# Side-chain replacements in a minibinder for a Lactobacillales immunity protein

The target is an Immunity protein 63 domain-containing protein from Lactobacillales, and the starting design is a two-helix minibinder of 63 residues.

Target sequence: MRDESEVKIMQLKQELMELLLKIGETNLNQSDLFTEEKPSLFLPEGRTIYLEGDYYYIVGVERGKINSEKKFDNKEDILYYLLQSYVTRIASKNAWANANGDFDRYDTLFQEEQIRLFSIINPKYGERRRKEIDIN

Starting design: MSEEKREKSKKYRKEQKPIAKAAFDKWVKLYKESGGGNSPEENKALEDFIELQVKQMEAFSNI

Co-folded model of the target and the binder:
Amino acid sequence: MRDESEVKIMQLKQELMELLLKIGETNLNQSDLFTEEKPSLFLPEGRTIYLEGDYYYIVGVERGKINSEKKFDNKEDILYYLLQSYVTRIASKNAWANANGDFDRYDTLFQEEQIRLFSIINPKYGERRRKEIDIN
Amino acid sequence: MSEEKREKSKKYRKEQKPIAKAAFDKWVKLYKESGGGNSPEENKALEDFIELQVKQMEAFSNI
Repeated sequence: MRDESEVKIMQLKQELMELLLKIGETNLNQSDLFTEEKPSLFLPEGRTIYLEGDYYYIVGVERGKINSEKKFDNKEDILYYLLQSYVTRIASKNAWANANGDFDRYDTLFQEEQIRLFSIINPKYGERRRKEIDIN
Repeated sequence: MSEEKREKSKKYRKEQKPIAKAAFDKWVKLYKESGGGNSPEENKALEDFIELQVKQMEAFSNI
């Protein structure tokens, strides 16, 4: 019998995979995403995501050390955070492909592509990214 | 957004954008030297640049 918190994290992982499919990520393995259980005695390399109380936690470990720790109070925010590395990577690849070696053109295309990809996933995420970019 | 957070974001972007440009320009140089032949060095420089952008946007979003 799985812990209710673990079931909710497994559902989060499935939802993340479904959202990534909308922007063309078709070759994802669940083992490539994150571990569902709170670290105990040893810190596994990579990302562990768990639900404790009403909060989502992301703990990242590199070379045996915690290098990041994030706390989210809702699913929409943690999904946005998890999606952004994928969206940014795809947007950067697409922008460089169309920039013809011009960094200023790349930077503009990169910003536009991030907004576009997030909007395909969820229009509210697209608007959120637009606001984040506009403060720069 | 508070003015303090806005100023931290501006400073971060100002400091990080030249780093991104340098990585981009390194790729451009290798691309020109290879004649666009997709050399191993060119491909590594591209992947390094893309991952740099990923890391910078993650850090920026956390400001």

The binder's second helix lies along the target's helical stretch from Gln84 to Trp96 and also reaches its Tyr106 and Phe110. The first helix gathers several side chains around the target's Phe103 and forms a salt bridge to nearby Asp107. Both ends of the binder approach the target's C-terminal tail.

Every interface here is generated by a model, and every effect on binding is predicted from those structures, with nothing measured. Each design makes one replacement in the incumbent, the best binder so far, and is compared with it.

## Glutamine 53 to arginine

Changing glutamine 53 to arginine in the second helix makes the modelled interaction weaker. Glutamine hydrogen-bonds to the target's Tyr106 and rests against both that ring and Phe110. Arginine keeps the Phe110 contact but trades Tyr106 for a salt bridge to Asp107. Although further salt bridges appear elsewhere, they apparently cannot make up for the lost tyrosine contact.

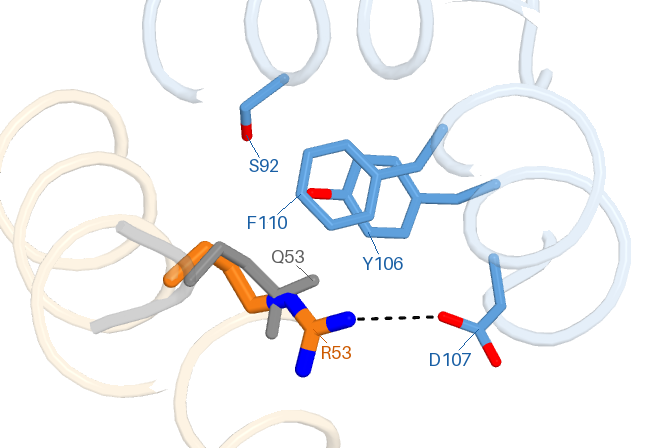
Glutamine 53 (gray) to arginine (orange), with the target's Tyr106, Asp107 and Phe110 in blue. Only one of the repeated predictions is pictured each time, with dashes for its possible hydrogen bonds; a bond that most other predictions lack is treated as absent in the text.

## Isoleucine 50 to lysine

With isoleucine 50 to lysine, computed binding drops sharply. Isoleucine sits on the second helix against the target's Arg89, Ser92 and Lys93, whereas the lysine design cannot be placed reliably. A plausible cause is that a nonpolar contact gives way to a positive charge beside two positive target residues.

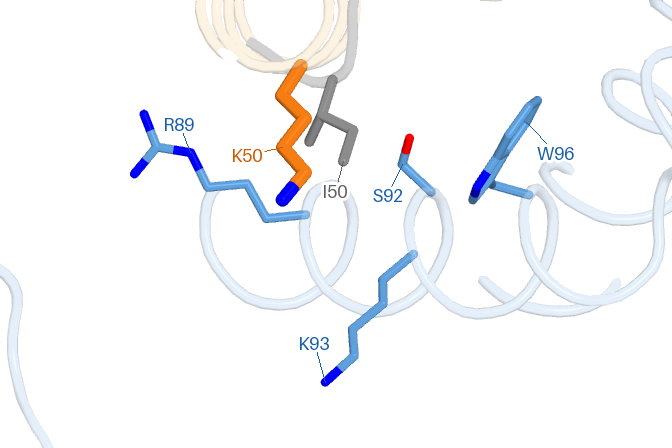
Isoleucine 50 to lysine, beside the target's Arg89, Ser92, Lys93 and Trp96.

## Glutamate 58 to alanine

Trimming glutamate 58 to alanine leaves computed binding about the same, so the incumbent stays. Glutamate, late in the second helix, leans on the target's Gln84, which alanine hardly reaches. Meanwhile the binder's Met57 gains a contact with the target's Gln114. The glutamate's packing seems dispensable in this setting.

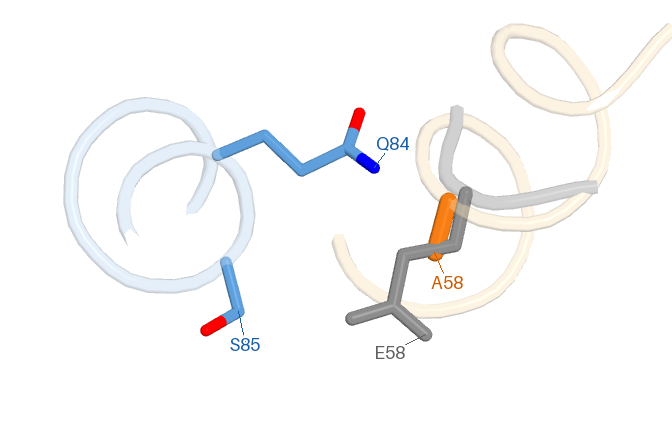
Glutamate 58 to alanine, with the target's Gln84 and Ser85.

## Glutamate 58 to arginine

Reversing the charge, glutamate 58 to arginine, gives a design predicted to bind more weakly. In place of the contact with the target's Gln84, it puts a positive group close to the target's Arg47. Since alanine is tolerated here, repulsion is a likelier explanation than the loss of the acid.

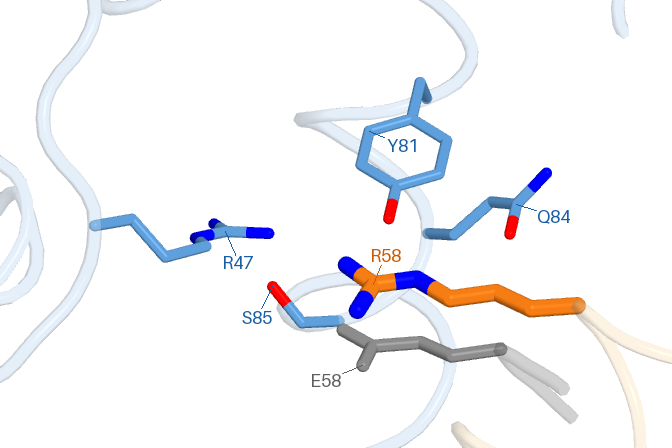
Glutamate 58 to arginine, near the target's Arg47, Tyr81 and Gln84.

## Phenylalanine 49 to tyrosine

The design with phenylalanine 49 to tyrosine is far less likely to bind, by the model. Phenylalanine reaches from the second helix to the target's Tyr106, but the variant has no dependable bound arrangement. The added hydroxyl may lack room or a hydrogen-bond partner, though there are no new contacts to check that against.

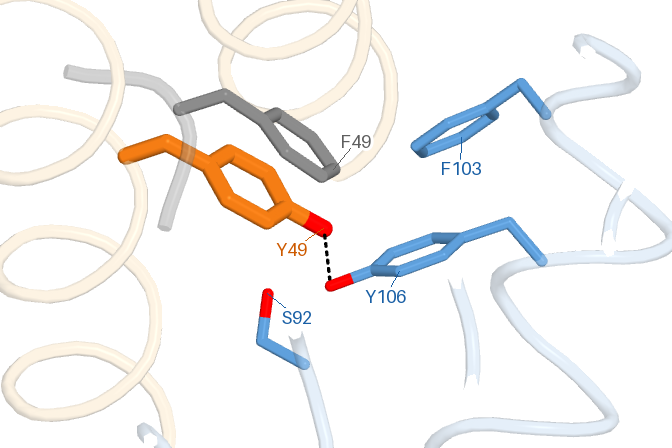
Phenylalanine 49 to tyrosine, among the target's Ser92, Phe103 and Tyr106.

## Phenylalanine 60 to tyrosine

Near the binder's C-terminus, phenylalanine 60 to tyrosine makes little difference by the score and is not kept. Phenylalanine lies against the target's Glu132 and Asn136, while tyrosine hydrogen-bonds to the backbone of Glu132. The binder's Lys10 and Met57 also pick up contacts. Packing seems to be traded about evenly for these new interactions.

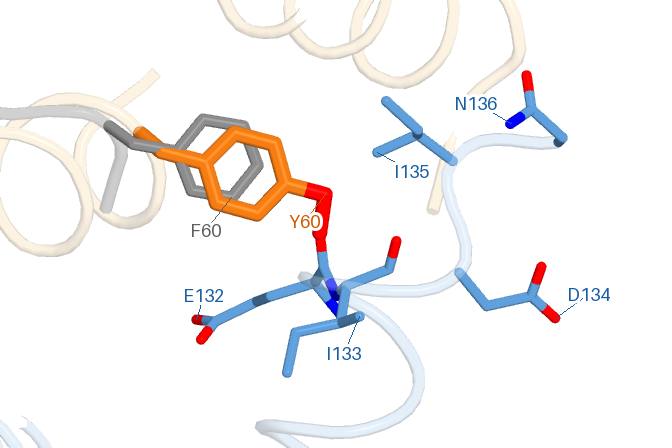
Phenylalanine 60 to tyrosine, alongside target residues Glu132 through Asn136.

## Valine 54 to asparagine

Computed binding goes down with valine 54 to asparagine. Valine, on the second helix, nestles among the target's Ser85, Thr88 and Arg89. Asparagine replaces that packing with a hydrogen bond to Thr88. Even polar residues present carbon surfaces, and a compact nonpolar side chain probably covers these better than an amide, which must shed water to fit.

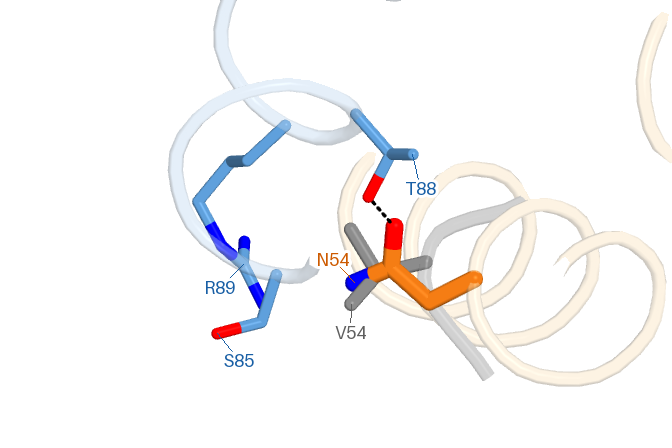
Valine 54 to asparagine, facing the target's Ser85, Thr88 and Arg89.

## Arginine 13 to leucine

In the first helix, arginine 13 to leucine makes the modelled interaction much stronger, and this design becomes the incumbent. Arginine only grazes the target's Asp107, Gln111 and Asn136, whereas leucine settles against Ile135. A poorly engaged charge thus becomes a hydrophobic contact, which may help seat the whole binder. Consistent with that, the binder's Lys17 now presses against the target's Asp107, its Lys55 forms a salt bridge with the target's Glu62, and its Glu58 hydrogen-bonds to the target's Tyr81.

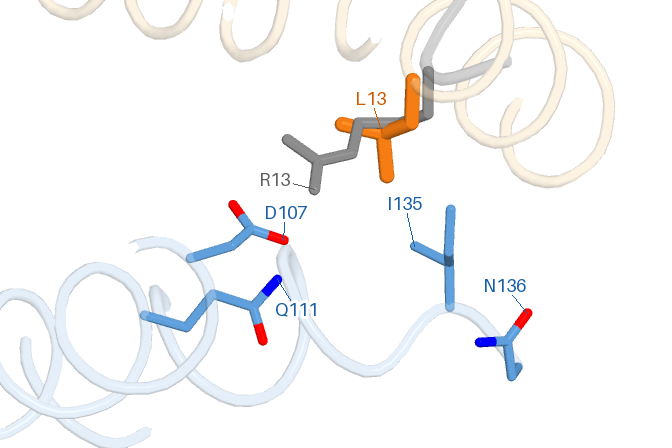
Arginine 13 to leucine, with the target's Asp107, Gln111, Ile135 and Asn136.

## Serine 61 to threonine

Changing serine 61 to threonine leaves the modelled interaction essentially level, and serine stays. Both residues hydrogen-bond from the end of the second helix to the target's Gln84. Threonine also touches the target's Glu132, but losses elsewhere, including the salt bridge from the binder's Lys55, may cancel that gain.

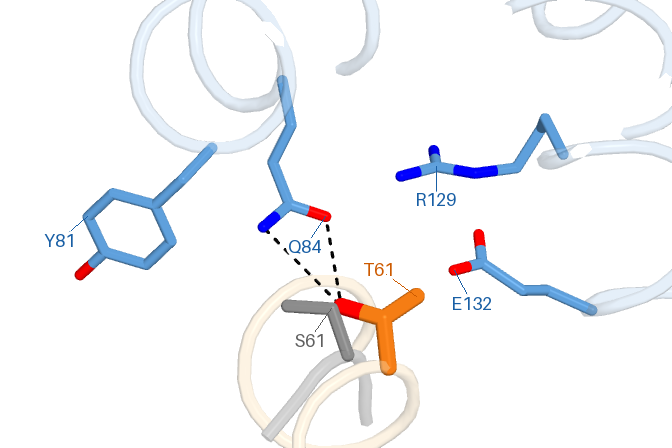
Serine 61 to threonine, near the target's Gln84, Arg129 and Glu132.

## Serine 9 to lysine

With serine 9 to lysine, the design is predicted to bind more tightly. Serine, in the first helix, already touches the target's Ile135. Lysine preserves that contact and adds a hydrogen bond to the backbone of Glu132, so its longer reach and terminal amine probably account for the gain. Lys9 joins Leu13 in the incumbent.

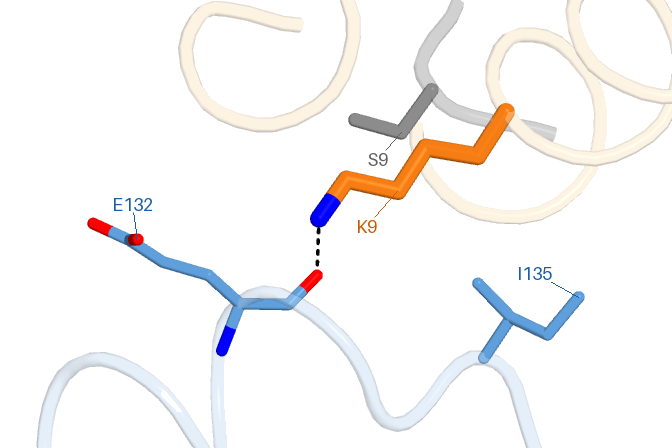
Serine 9 to lysine, beside the target's Glu132 and Ile135.

## Methionine 57 to histidine

The replacement of methionine 57 to histidine is far inferior by the score. Methionine extends from the second helix among the target's Thr88, Gln114, Arg129 and Ile133. Histidine keeps Thr88, meets Gln84 and hydrogen-bonds to Arg129, but loses Gln114 and Ile133. The binder's Lys55 salt bridge also goes. A rigid polar ring seems unable to fill the space as the flexible nonpolar chain does.

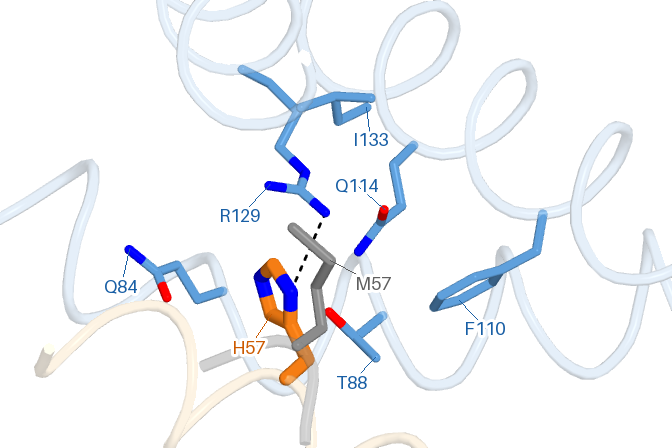
Methionine 57 to histidine, among the target's Gln84, Thr88, Gln114, Arg129 and Ile133.

## Valine 54 to asparagine, alongside Lys9 and Leu13

Made in the current incumbent, valine 54 to asparagine sends computed binding steeply down. Valine's contacts with the target's Ser85, Thr88 and Arg89 shrink to Thr88 alone, despite a hydrogen bond there. Contacts shift on the first helix too: the binder's Lys17 switches from the target's Asp107 to Asp104, and its Ala20 leaves the target's Phe103. Two losses in different backgrounds suggest that this site prefers nonpolar packing.

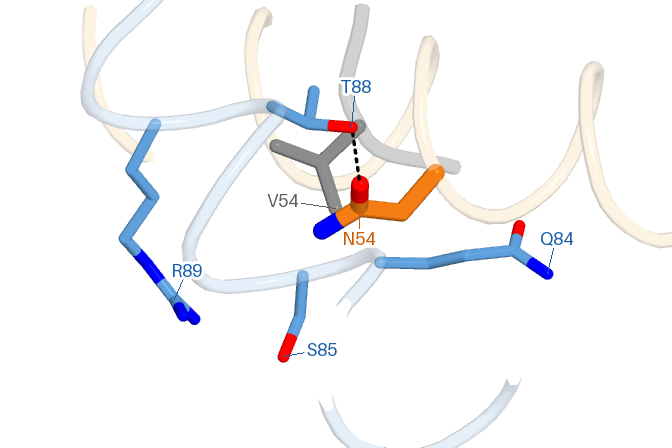
Valine 54 to asparagine, with the target's Gln84, Ser85, Thr88 and Arg89.

## Lysine 17 to tryptophan

By the model, lysine 17 to tryptophan makes binding much less likely. This first-helix lysine lies against the target's Phe103 and Asp107 and forms a salt bridge with the latter. The tryptophan design yields no trustworthy placement, so the lost charge and added bulk are only probable causes.

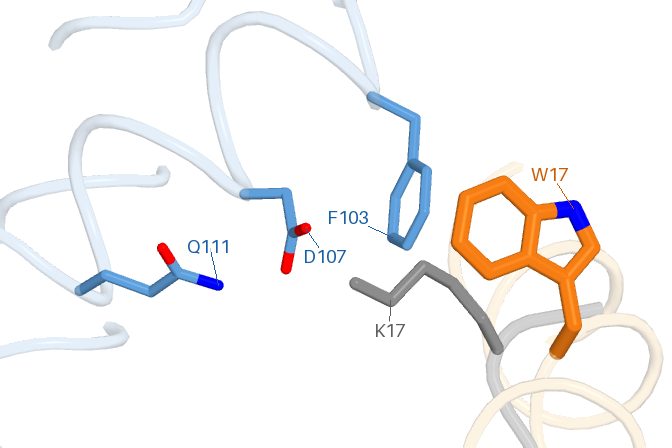
Lysine 17 to tryptophan, with the variant laid onto the incumbent's pose beside the target's Phe103, Asp107 and Gln111.

## Serine 61 to arginine

The modelled interaction gets much weaker with serine 61 to arginine. Both side chains hydrogen-bond to the target's Gln84, so the local contact does not explain the result. Farther away, the binder's Lys17 trades the target's Asp107 for Asp104, and its Leu46 and Ile50 lose the target's Trp96 and Ser92, respectively. Accommodating arginine may shift how the binder sits.

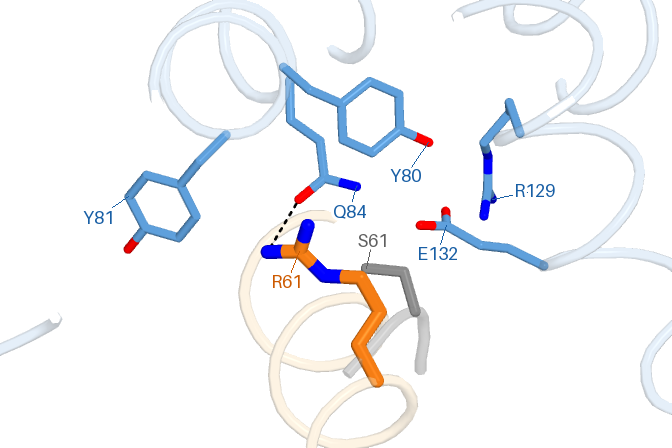
Serine 61 to arginine, near the target's Tyr81, Gln84, Arg129 and Glu132.

## Glutamine 53 to asparagine

Shortening glutamine 53 to asparagine leaves computed binding about where it is, and the incumbent stands. The smaller amide still hydrogen-bonds to the target's Tyr106 and touches both Tyr106 and Phe110. Set beside the arginine design, this suggests that keeping the tyrosine interaction matters more than exact length.

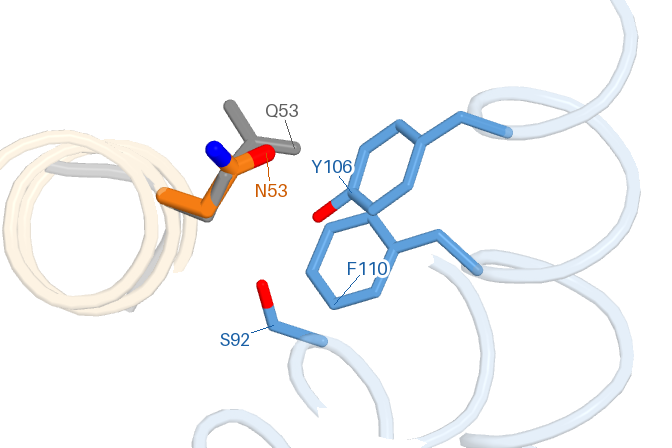
Glutamine 53 to asparagine, with the target's Ser92, Tyr106 and Phe110.

## Lysine 17 to leucine

The design carrying lysine 17 to leucine is predicted to bind more weakly. Leucine maintains contact with the target's Phe103 but gives up both the packing and the salt bridge at Asp107. It appears to stand in for lysine's carbon chain while offering nothing in place of the charged tip.

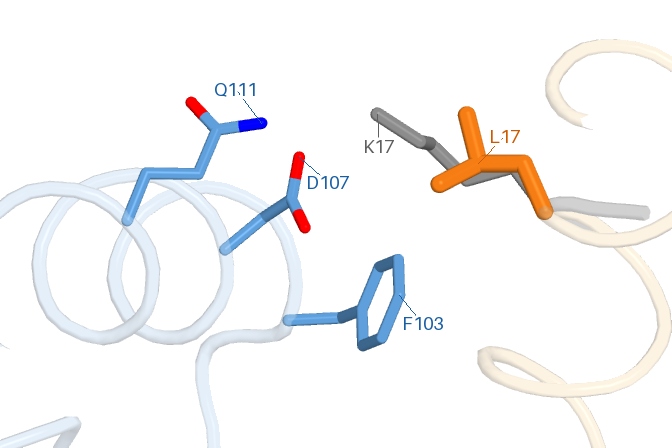
Lysine 17 to leucine, beside the target's Phe103 and Asp107.

## Lysine 17 to tyrosine

Computed binding falls a long way with lysine 17 to tyrosine. The ring meets the target's Phe103 and hydrogen-bonds to Asp104, but the Asp107 salt bridge is gone, and the binder's Gln53 loses the target's Phe110. All three replacements of this lysine remove its charge. The aromatic ones fare worst, suggesting a further cost for bulk.

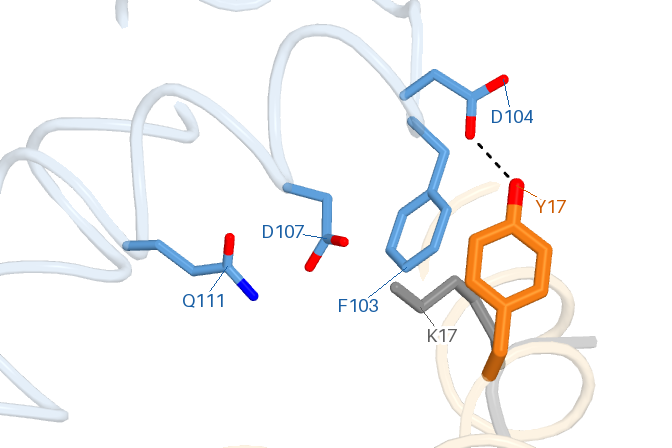
Lysine 17 to tyrosine, with the target's Phe103, Asp104 and Asp107.

## Tryptophan 27 to valine

Changing tryptophan 27 to valine raises computed binding, and the design becomes the incumbent. Either side chain reaches the target's Trp96 from the first helix. With valine, the binder's Phe24 and Val28 touch that ring as well, although its Phe49 loses the target's Phe103. The smaller residue probably lets its neighbors close in around the target's tryptophan.

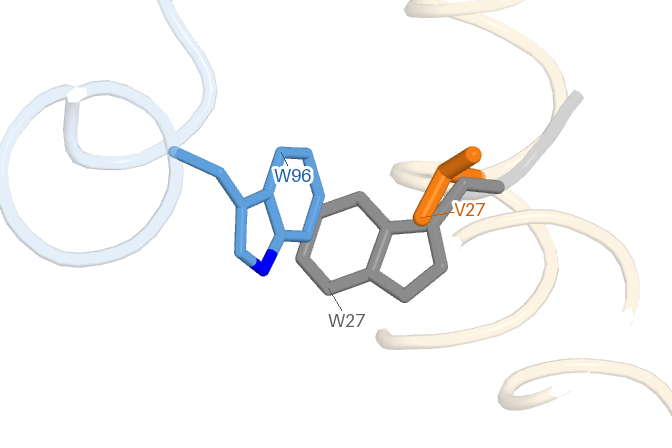
Tryptophan 27 to valine, next to the target's Trp96.

## Serine 61 to glutamine

Serine 61 to glutamine is roughly equivalent by the score and is not carried forward. Serine's hydrogen bond to the target's Gln84 gives way to packing against Tyr81 and Gln84, a hydrogen bond to Glu132 and a backbone hydrogen bond to Lys70. However, the binder's Arg6 and Lys9 lose their hydrogen bonds to the target's backbone, which may offset the gains.

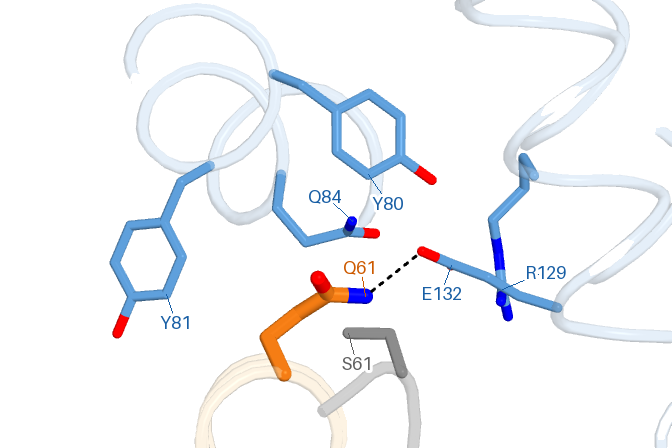
Serine 61 to glutamine, among the target's Tyr81, Gln84, Arg129 and Glu132.

## The resulting design

The best design of the series combines arginine 13 to leucine, serine 9 to lysine and tryptophan 27 to valine. It is far superior to the start by the score, and its interface is predicted with confidence.

Final sequence: MSEEKREKKKKYLKEQKPIAKAAFDKVVKLYKESGGGNSPEENKALEDFIELQVKQMEAFSNI

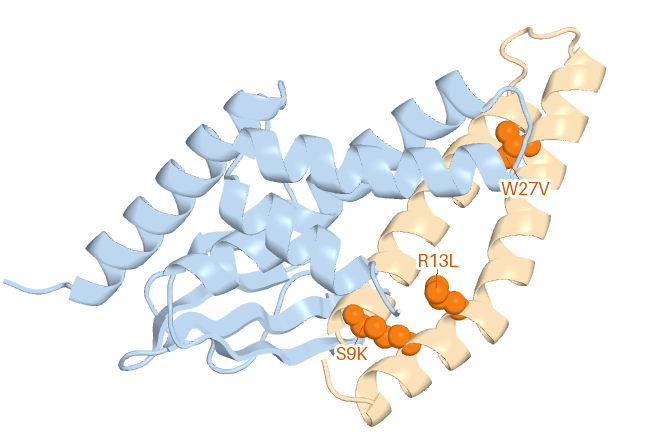
The whole final complex, with the target in pale blue, the binder in pale orange and its changed side chains Lys9, Leu13 and Val27 as orange spheres.

## What this target wants from a binder

The predictions favor a largely nonpolar face on the binder's second helix, with Phe49 against the target's Tyr106 and the binder's Ile50, Val54 and Met57 along the target helix that carries Thr88 and Arg89. Each more polar replacement at these positions lowers computed binding, even when it adds a hydrogen bond. Binder position 53 suits an amide of either length that can hydrogen-bond to the target's Tyr106.

On the first helix, they favor Lys17, which serves both the target's Phe103 and its Asp107, and a compact Val27 that shares the target's Trp96 with the binder's Phe24 and Val28. Facing the target's tail, lysine is preferred at binder position 9 and leucine at 13. Leu13 brings the largest single gain, though it is not among the final model's main contacts, so part of its effect may be indirect.

The end of the second helix is more forgiving, accepting alanine at 58, tyrosine at 60, and threonine or glutamine at 61 without clear benefit. The predictions argue against arginine at binder positions 53, 58 and 61, lysine at 50, and giving up the charge at 17, especially for an aromatic ring.